# Redesigning a nanobody against a Chloroflexota DUF3024 protein

The target is a DUF3024 domain-containing protein from Chloroflexota, and the binder is a nanobody (VHH). All structures and binding changes described here are predictions from a computational model, not experimental observations.

The target sequence, possibly one domain of the protein, is: MTPDDFERDVRAIVAAWAYICWIYLLDKTKRAVKMRLHIDNECFVQVYANLQKSLISYTLVLNRTRIYGRDYDGGKWHRHPYDAPESHDFSDEGSRETSLSEFLAEAQLILQASGIL

The starting design is: QVQLVESGGGLVQAGGSLRLSCAVSGRTLTLEDMGWFRQAPGKEREFVAGIVLFDGKTYVADSAKGRFTISRDNAKNSVYLQMDSLKPEDTALYYCAAWGAYLLRRPFPLEFVDYWGQGTQVTVSS

Backbone model:
């Protein structure tokens, strides 16, 4: 898996999610890629992968604040739950392997419940 | 941070061909789309052709379909507009355009252009 491959996969996945309106590629190196998947100017999903360090981060941001997230670090997933985004959830649900598609589905539900969507 | 410089415009007889070039410099890694617009005297600026830099997919306006082709050369950081079978109504100032954001459902919108070139004149005589 290269940064180019990861970017291609992200773009292919996002095309199926109508609530995502535009994409920025913020940075790409030999080892890492950072993208923002925008719902509007104040709301986006940030995707970060460092393939050298085996790090993945999916972050739902609203009004400059993380409101939900899932990270792969140290060989394990963990969650930043919507009701406590500052905490690290290592429970069975928080540590569940999560694809970008699964994260976008969760983000959509959160935004619908919040009245954003 | 991005500069666009057009070249290749000129005077040509109807039925002739021209190739426009747009040289791209500066912080080009984050560009998503590039394209060409044109503006004839007394008319609004209109889309001619666009290319999605990520996958190379191209789009051409109906008025130019079958006659114009957009392409790119990544090694030269350049985008080209090949114009064949030129008509007097193609006479216009041609502008290179670039977008920093990829809009999933609104291809090449004029109002979202982040960078413009200075323009190059194309004049097609009868």
């Amino acid at each position: 898996m290269t940064p180019d491959d990861f970017e291609r996969d992200v773009r292919a996945i996002v095309a199926a999610w109508a609530y995502i309106c535009w994409i920025y590629l913020l940075d790409k190196t030999k080892r890492a890629v950072k993208m923002r998947l925008h719902i509007d100017n104040e709301c986006f999903v940030q995707v970060y992968a460092n393939l050298q360090k085996s790090l993945i981060s999916y972050t739902l941001v609203l009004n400059r604040t993380r409101i939900y997230g899932r990270d792969y670090d140290g060989g394990k997933w963990h969650r930043h739950p919507y009701d406590a985004p500052e905490s690290h959830d290592f429970s069975d649900e928080g540590s569940r392997e999560t694809s970008l598609s699964e994260f976008l589905a969760e983000a959509q539900l959160i935004l619908q419940a919040s009245g954003i969507l | 941070q991005v500069q666009l410089v057009e070249s290749g415009g000129g005077l040509v007889q109807a039925g002739g061909s021209l190739r426009l070039s747009c040289a791209v410099s500066g912080r080009t890694l984050t560009l998503e789309d590039m394209g060409w617009f044109r503006q004839a005297p007394g008319k609004e600026r209109e889309f001619v052709a666009g290319i999605v830099l990520f996958d190379g997919k191209t789009y051409v306006a109906d008025s130019a379909k079958g006659r114009f082709t957009i392409s790119r050369d990544n090694a030269k950081n350049s985008v080209y507009l090949q114009m064949d079978s030129l008509k007097p109504e193609d006479t216009a100032l041609y502008y290179c355009a670039a977008w920093g954001a990829y809009l999933l459902r609104r291809p090449f919108p004029l109002e979202f252009v982040d960078y413009w070139g200075q323009g190059t004149q194309v004049t097609v005589s009868s």

Residues are numbered sequentially along each chain, not by an antibody scheme. The binder's CDR3 loop lies along a target strand, where binder Y102 and L104 form backbone-to-backbone hydrogen bonds with target I23 and C21, respectively. Side chains pack around this pairing: binder A101 against target W22 and Y24, Y102 against I23, L103 against W22, and L104 against I20, C21 and I23.

In CDR1, binder E32 forms a salt bridge with target R11, on a helix, and a hydrogen bond to the backbone of target L25. In CDR2, binder F54 rests on target E7, R8 and R11. Each trial makes replacements in the best binder so far, called the parent, and is judged against it.

Trial 1. L103R and R105Y, both in CDR3, give a large predicted loss. In the parent, L103 lies against target W22, while R105 only grazes target A18 and I20. The variant cannot be placed reliably on the target. Exchanging a hydrophobic neighbour of tryptophan for a charged one may be costly, but the effects of the replacements cannot be separated.

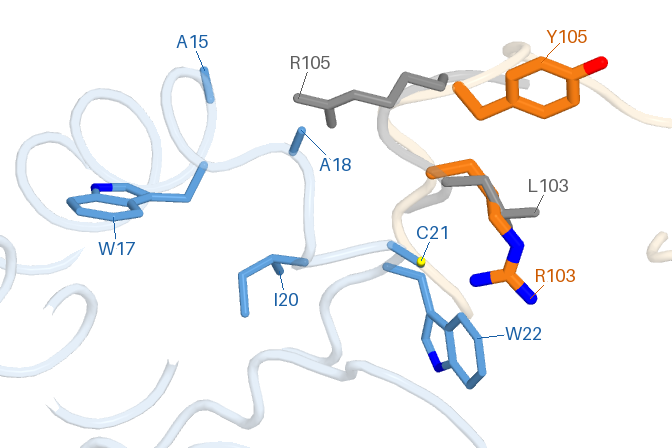
L103R and R105Y are overlaid on the parent's pose near target A18, I20 and W22, with old side chains in gray, new ones in orange and target residues in blue. Only one of the repeated predictions is pictured each time, with dashes for its possible hydrogen bonds; only those that persist from model to model count as bonds in the text.

Trial 2. With E32R in CDR1 and A101L in CDR3, the design ranks far worse. No dependable binding arrangement emerges. The first replacement puts a positive charge where an acid pairs with target R11, and the second adds bulk where alanine meets target W22 and Y24. Repulsion, crowding or both could be responsible.

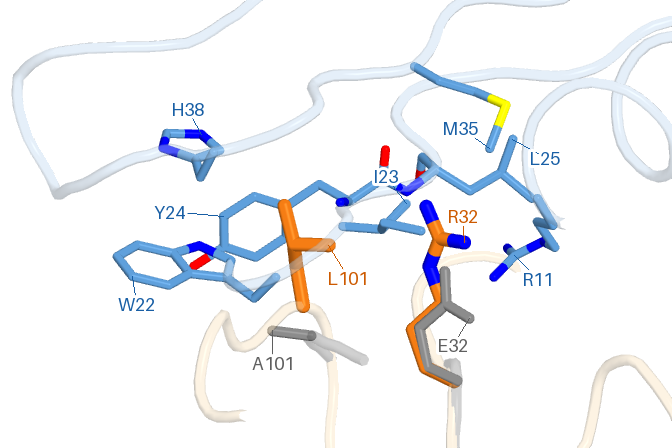
E32R and A101L are superimposed on the parent's pose beside target R11, W22, Y24 and L25.

Trial 3. R27Y in CDR1 and A101F in CDR3 are predicted to be strongly deleterious. The model finds no convincing placement. Binder R27 only brushes target L26, whereas A101 sits directly against target W22 and Y24. A phenyl ring in place of a methyl group is therefore the likelier problem, although it is not tested alone.

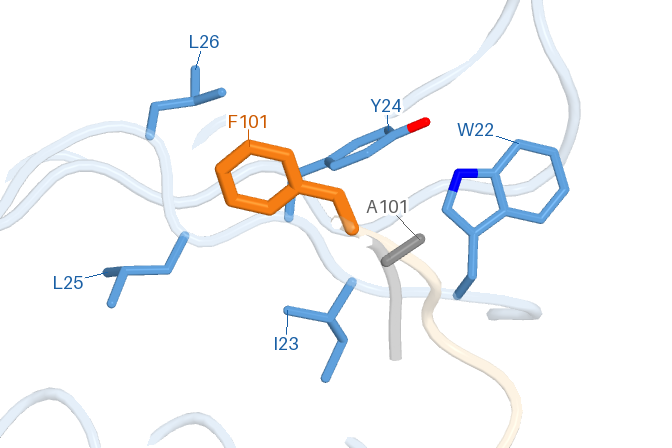
A101F is laid onto the parent's pose next to target W22, I23 and Y24.

Trial 4. R105G, in CDR3, makes the modelled interaction weaker. The pose becomes uncertain, which the arginine's faint contact with target A18 and I20 does not readily explain. Glycine allows more backbone conformations, so it may loosen the loop beside the strand pairing. The starting design remains the parent.

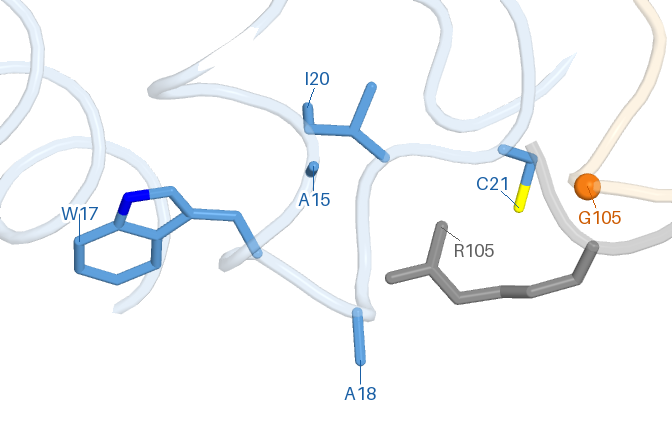
R105G is overlaid on the parent's pose near target A18, I20 and C21.

Trial 5. D33A and M34I, both in CDR1, give a predicted gain. Neither position touches the target consistently, before or after, so the contacts offer no explanation. Removing a charge or altering internal packing might help position the loops, but neither replacement can be credited individually. Both are carried forward.

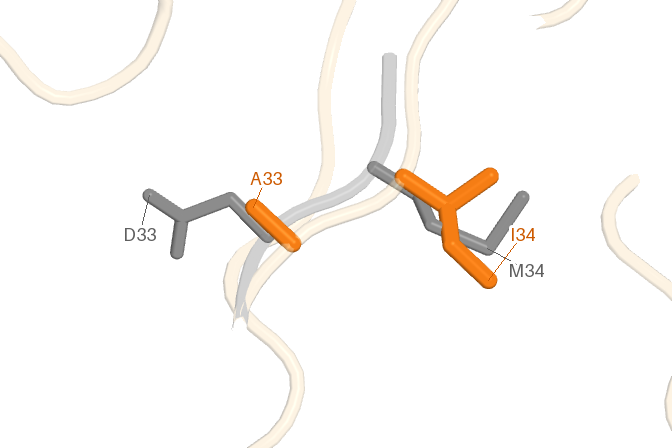
D33A and M34I are shown with no target residue near enough to draw.

Trial 6. With G100R, in CDR3, the modelled interface improves. Glycine hardly reaches target I23 and Y24, whereas arginine packs against Y24. Its long side chain and flat, charged tip are well suited to lying on an aromatic ring, which plausibly accounts for the gain. This variant becomes the parent.

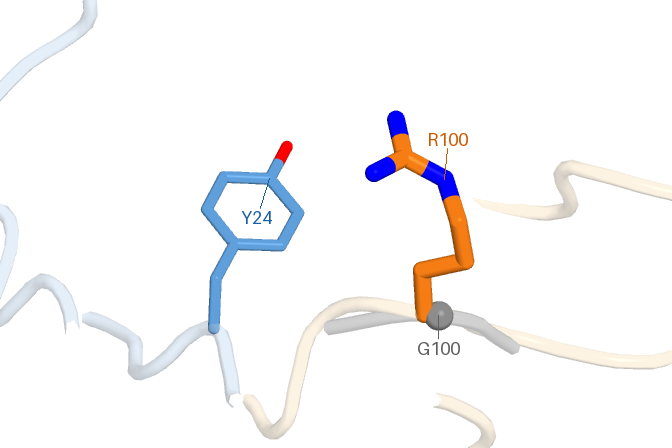
G100R is shown beside target Y24.

Trial 7. A101S, in CDR3, ranks far worse. Alanine packs against target W22 and Y24, but serine only skims them and I23. Binder T30 also loses its packing with target L26, and binder L104 with target I23. New hydrogen bonds from binder R100 to target Y24 and the L25 backbone do not compensate. A hydroxyl is costly to bury without a partner, so this spot appears to favor a nonpolar group.

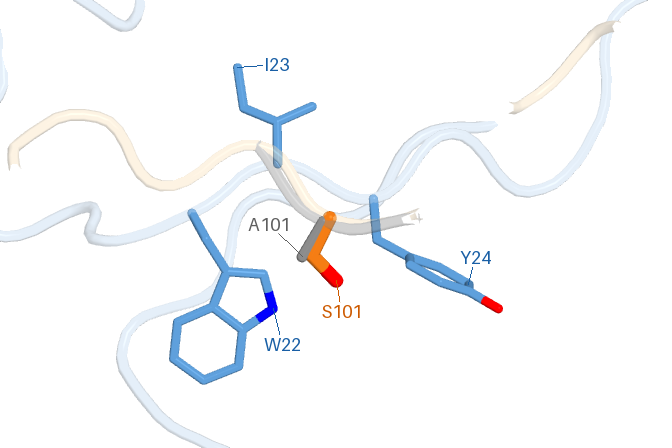
A101S is shown with target W22, I23 and Y24.

Trial 8. F112W, further along CDR3, is predicted to be beneficial. Phenylalanine makes no lasting contact with the target, while the larger tryptophan reaches target W22. Binder A101 gives up its own contact with that residue, but the new aromatic packing seems to outweigh this. The parent now includes F112W.

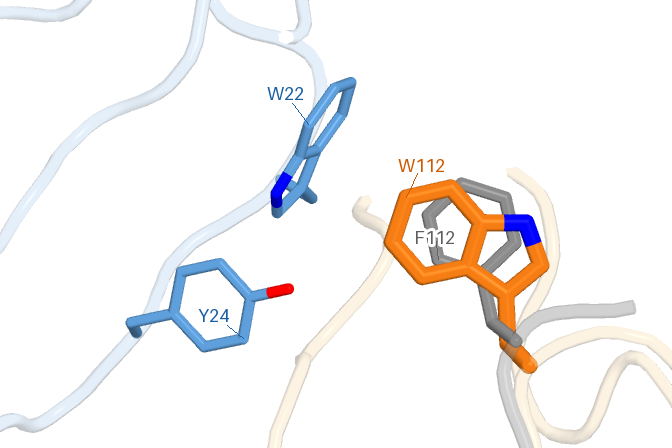
F112W is shown near target W22 and Y24.

Trial 9. With F54Q, in CDR2, the modelled interface deteriorates. Glutamine still lies against target R11, as the parent's phenylalanine does. Further away, binder L104 loses its packing with target W22 and I23, although binder A101 regains W22. A rigid ring may support the target arginine, and the overall pose, better than a flexible amide.

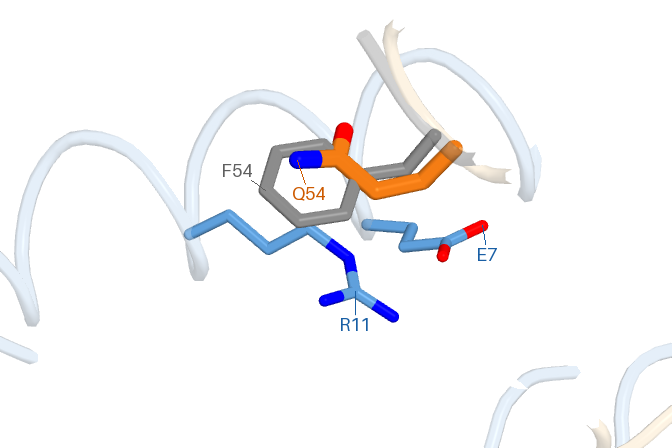
F54Q is shown beside target E7 and R11.

Trial 10. L29S, in CDR1, is predicted to be neutral. Leucine's packing against target K28 gives way to a glancing contact between serine and target L25, and binder L104 loses touch with target I20. These lost contacts seem to contribute little. The parent is retained.

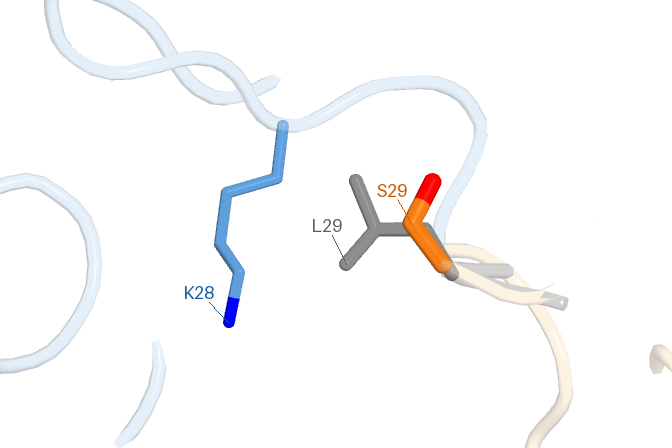
L29S is shown next to target K28.

Trial 11. L104M, in CDR3, ranks about level with the parent. Leucine here contacts target V14, I20, C21, W22 and I23. Methionine keeps V14, C21 and I23, along with the backbone hydrogen bond to C21, while binder L29 slips off target K28. A flexible hydrophobic chain of similar size appears adequate, but the replacement is not adopted.

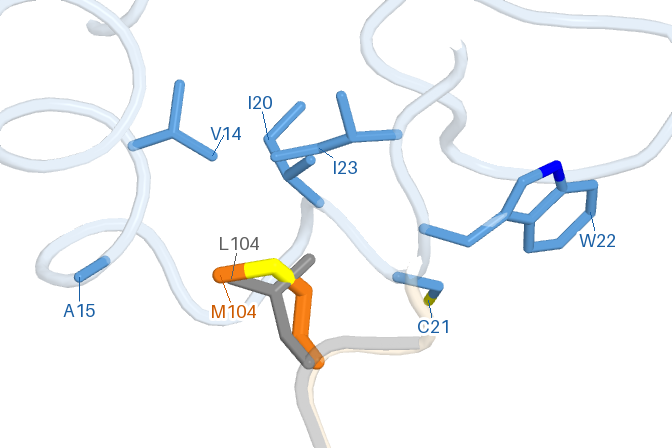
L104M is shown among target V14, I20, C21, W22 and I23.

Trial 12. T30L in CDR1 and R105Q in CDR3 make the modelled interaction much weaker. In the parent, T30 rests against target L25 and R105 donates a hydrogen bond to the backbone of target A18. The variant has no trustworthy pose. Leucine may crowd the strand, or the shorter glutamine may miss the backbone, and this trial cannot distinguish the two.

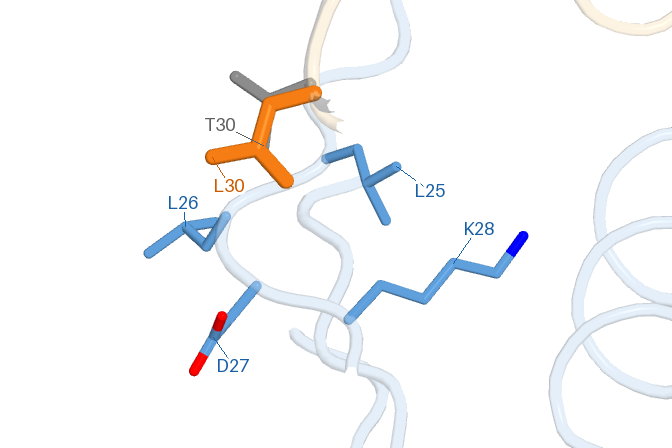
T30L is shown alongside target L25, L26, D27 and K28.

Trial 13. L103Y, in CDR3, leaves the modelled interaction essentially unchanged. Tyrosine lies against target W22, as leucine does. Binder A101 recovers its contact with W22, and binder E32 its hydrogen bond to the target L25 backbone. Meanwhile, binder W112 leaves W22 and binder L29 leaves target K28. The exchanges appear to cancel, and the parent stays.

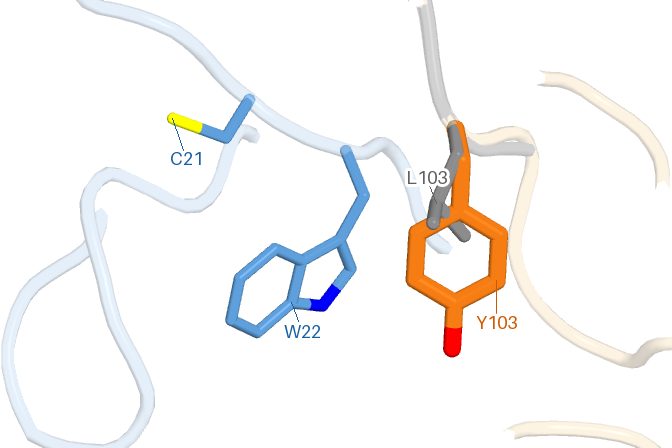
L103Y is shown with target C21 and W22.

Trial 14. V52T in CDR2 and L103P in CDR3 bring a large predicted loss. Position 52 has no persistent target contact in either form. At 103, packing against target W22 shrinks to a light touch on C21 and W22. Binder A101 loses target Y24 and binder L29 loses target K28, though binder R100 gains a hydrogen bond to Y24. Proline is the stronger suspect because it constrains the backbone between the strand-pairing residues, but V52T may contribute.

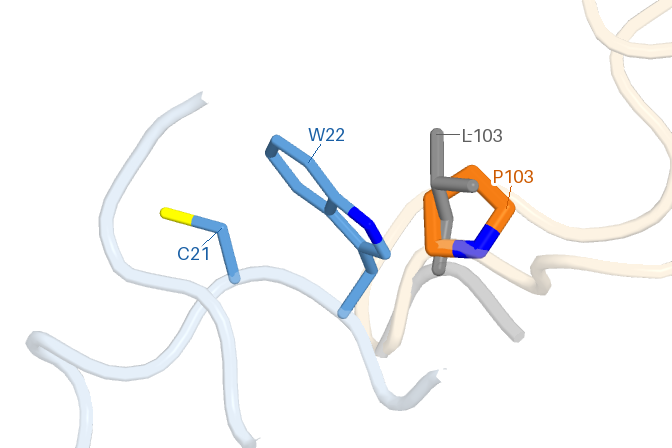
L103P is shown beside target C21 and W22.

Trial 15. With A101Q and L104F, both in CDR3, the modelled interface deteriorates sharply. The binder no longer settles into a credible position. Glutamine brings size and polarity to alanine's place against target Y24, and phenylalanine may be too broad for leucine's niche between target V14 and the strand. Either could disrupt the fit.

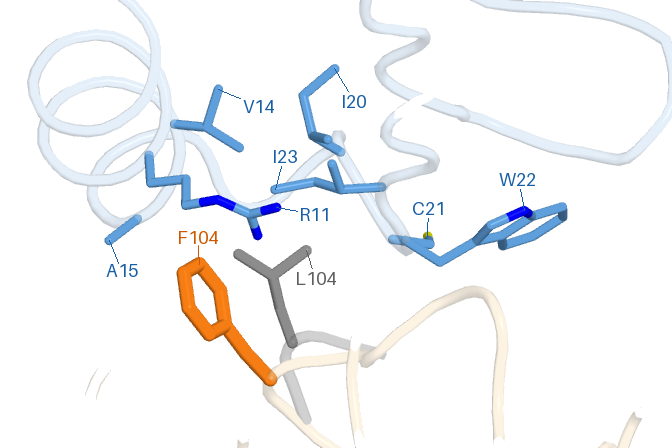
L104F is superimposed on the parent's pose among target V14, I20, C21, W22 and I23.

Trial 16. E32Y in CDR1 and F54Q in CDR2 rank far worse. Both original residues engage target R11, through a salt bridge and packing respectively, and without them the pose is unresolved. F54Q alone causes a smaller predicted loss from the same parent in trial 9. E32Y therefore seems to add damage, probably by removing the charge pairing.

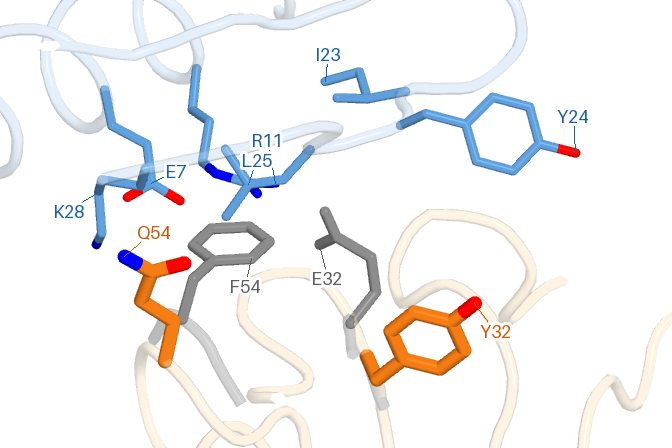
E32Y and F54Q are laid onto the parent's pose near target E7, R11 and L25.

Trial 17. Y102A, in CDR3, is predicted to be deleterious. The backbone hydrogen bond with target I23 survives, but the packing against that residue disappears. Binder T30 also loses target L25, and binder L104 loses target W22. Added contacts from binder F54 to target E7 and R8, and from binder A101 to W22, fall short of compensating. The ring apparently supplies something that backbone pairing alone does not.

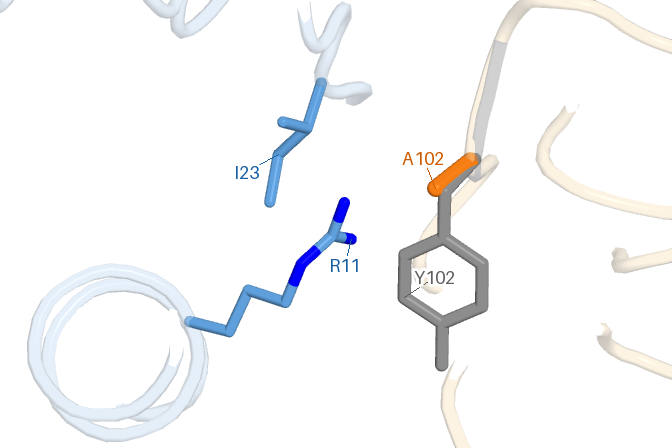
Y102A is shown with target R11 and I23.

Trial 18. F54N, in CDR2, gives a predicted loss. Asparagine keeps the contact with target R11, yet binder L104 again loses its packing with target W22 and I23. The resemblance to F54Q suggests that a polar amide of either length is a poor substitute for the ring. The parent is kept.

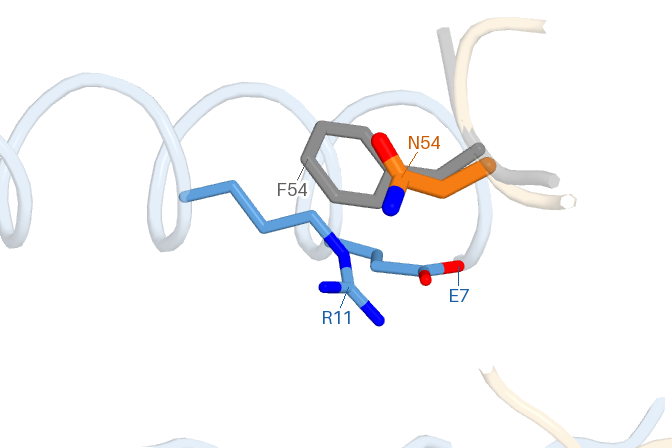
F54N is shown next to target E7 and R11.

The best design is the one from trial 8, which carries D33A, M34I, G100R and F112W. It ranks far better than the starting design, and its interface is predicted with confidence.

Its sequence is: QVQLVESGGGLVQAGGSLRLSCAVSGRTLTLEAIGWFRQAPGKEREFVAGIVLFDGKTYVADSAKGRFTISRDNAKNSVYLQMDSLKPEDTALYYCAAWRAYLLRRPFPLEWVDYWGQGTQVTVSS

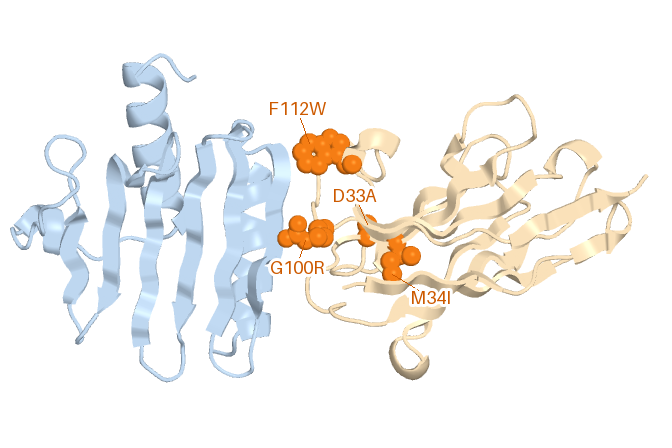
The whole final complex is shown with the target in pale blue, the binder in pale orange and the side chains that differ from the start as orange spheres.

For this target, the predictions favor a CDR3 that pairs with the backbone of target C21 and I23 and covers the neighbouring hydrophobic side chains. On the binder, that means a small, nonpolar alanine at 101, an aromatic ring at 102, leucine or tyrosine at 103, and leucine or methionine at 104. Arginine at 100 and tryptophan at 112 extend the coverage of target Y24 and W22, and arginine at 105 reaches the target A18 backbone. Around target R11, the predictions favor an acid at binder position 32 and an aromatic ring at 54. Binder A33 and I34 are favored as a pair, for reasons the contacts do not reveal, while position 29 tolerates serine.

The predictions disfavor serine at binder position 101, alanine at 102, glycine at 105 and amides at 54. Bulky residues at 101, arginine or proline at 103, phenylalanine at 104 and loss of the acid at 32 also look worth avoiding, although that evidence comes only from combined replacements.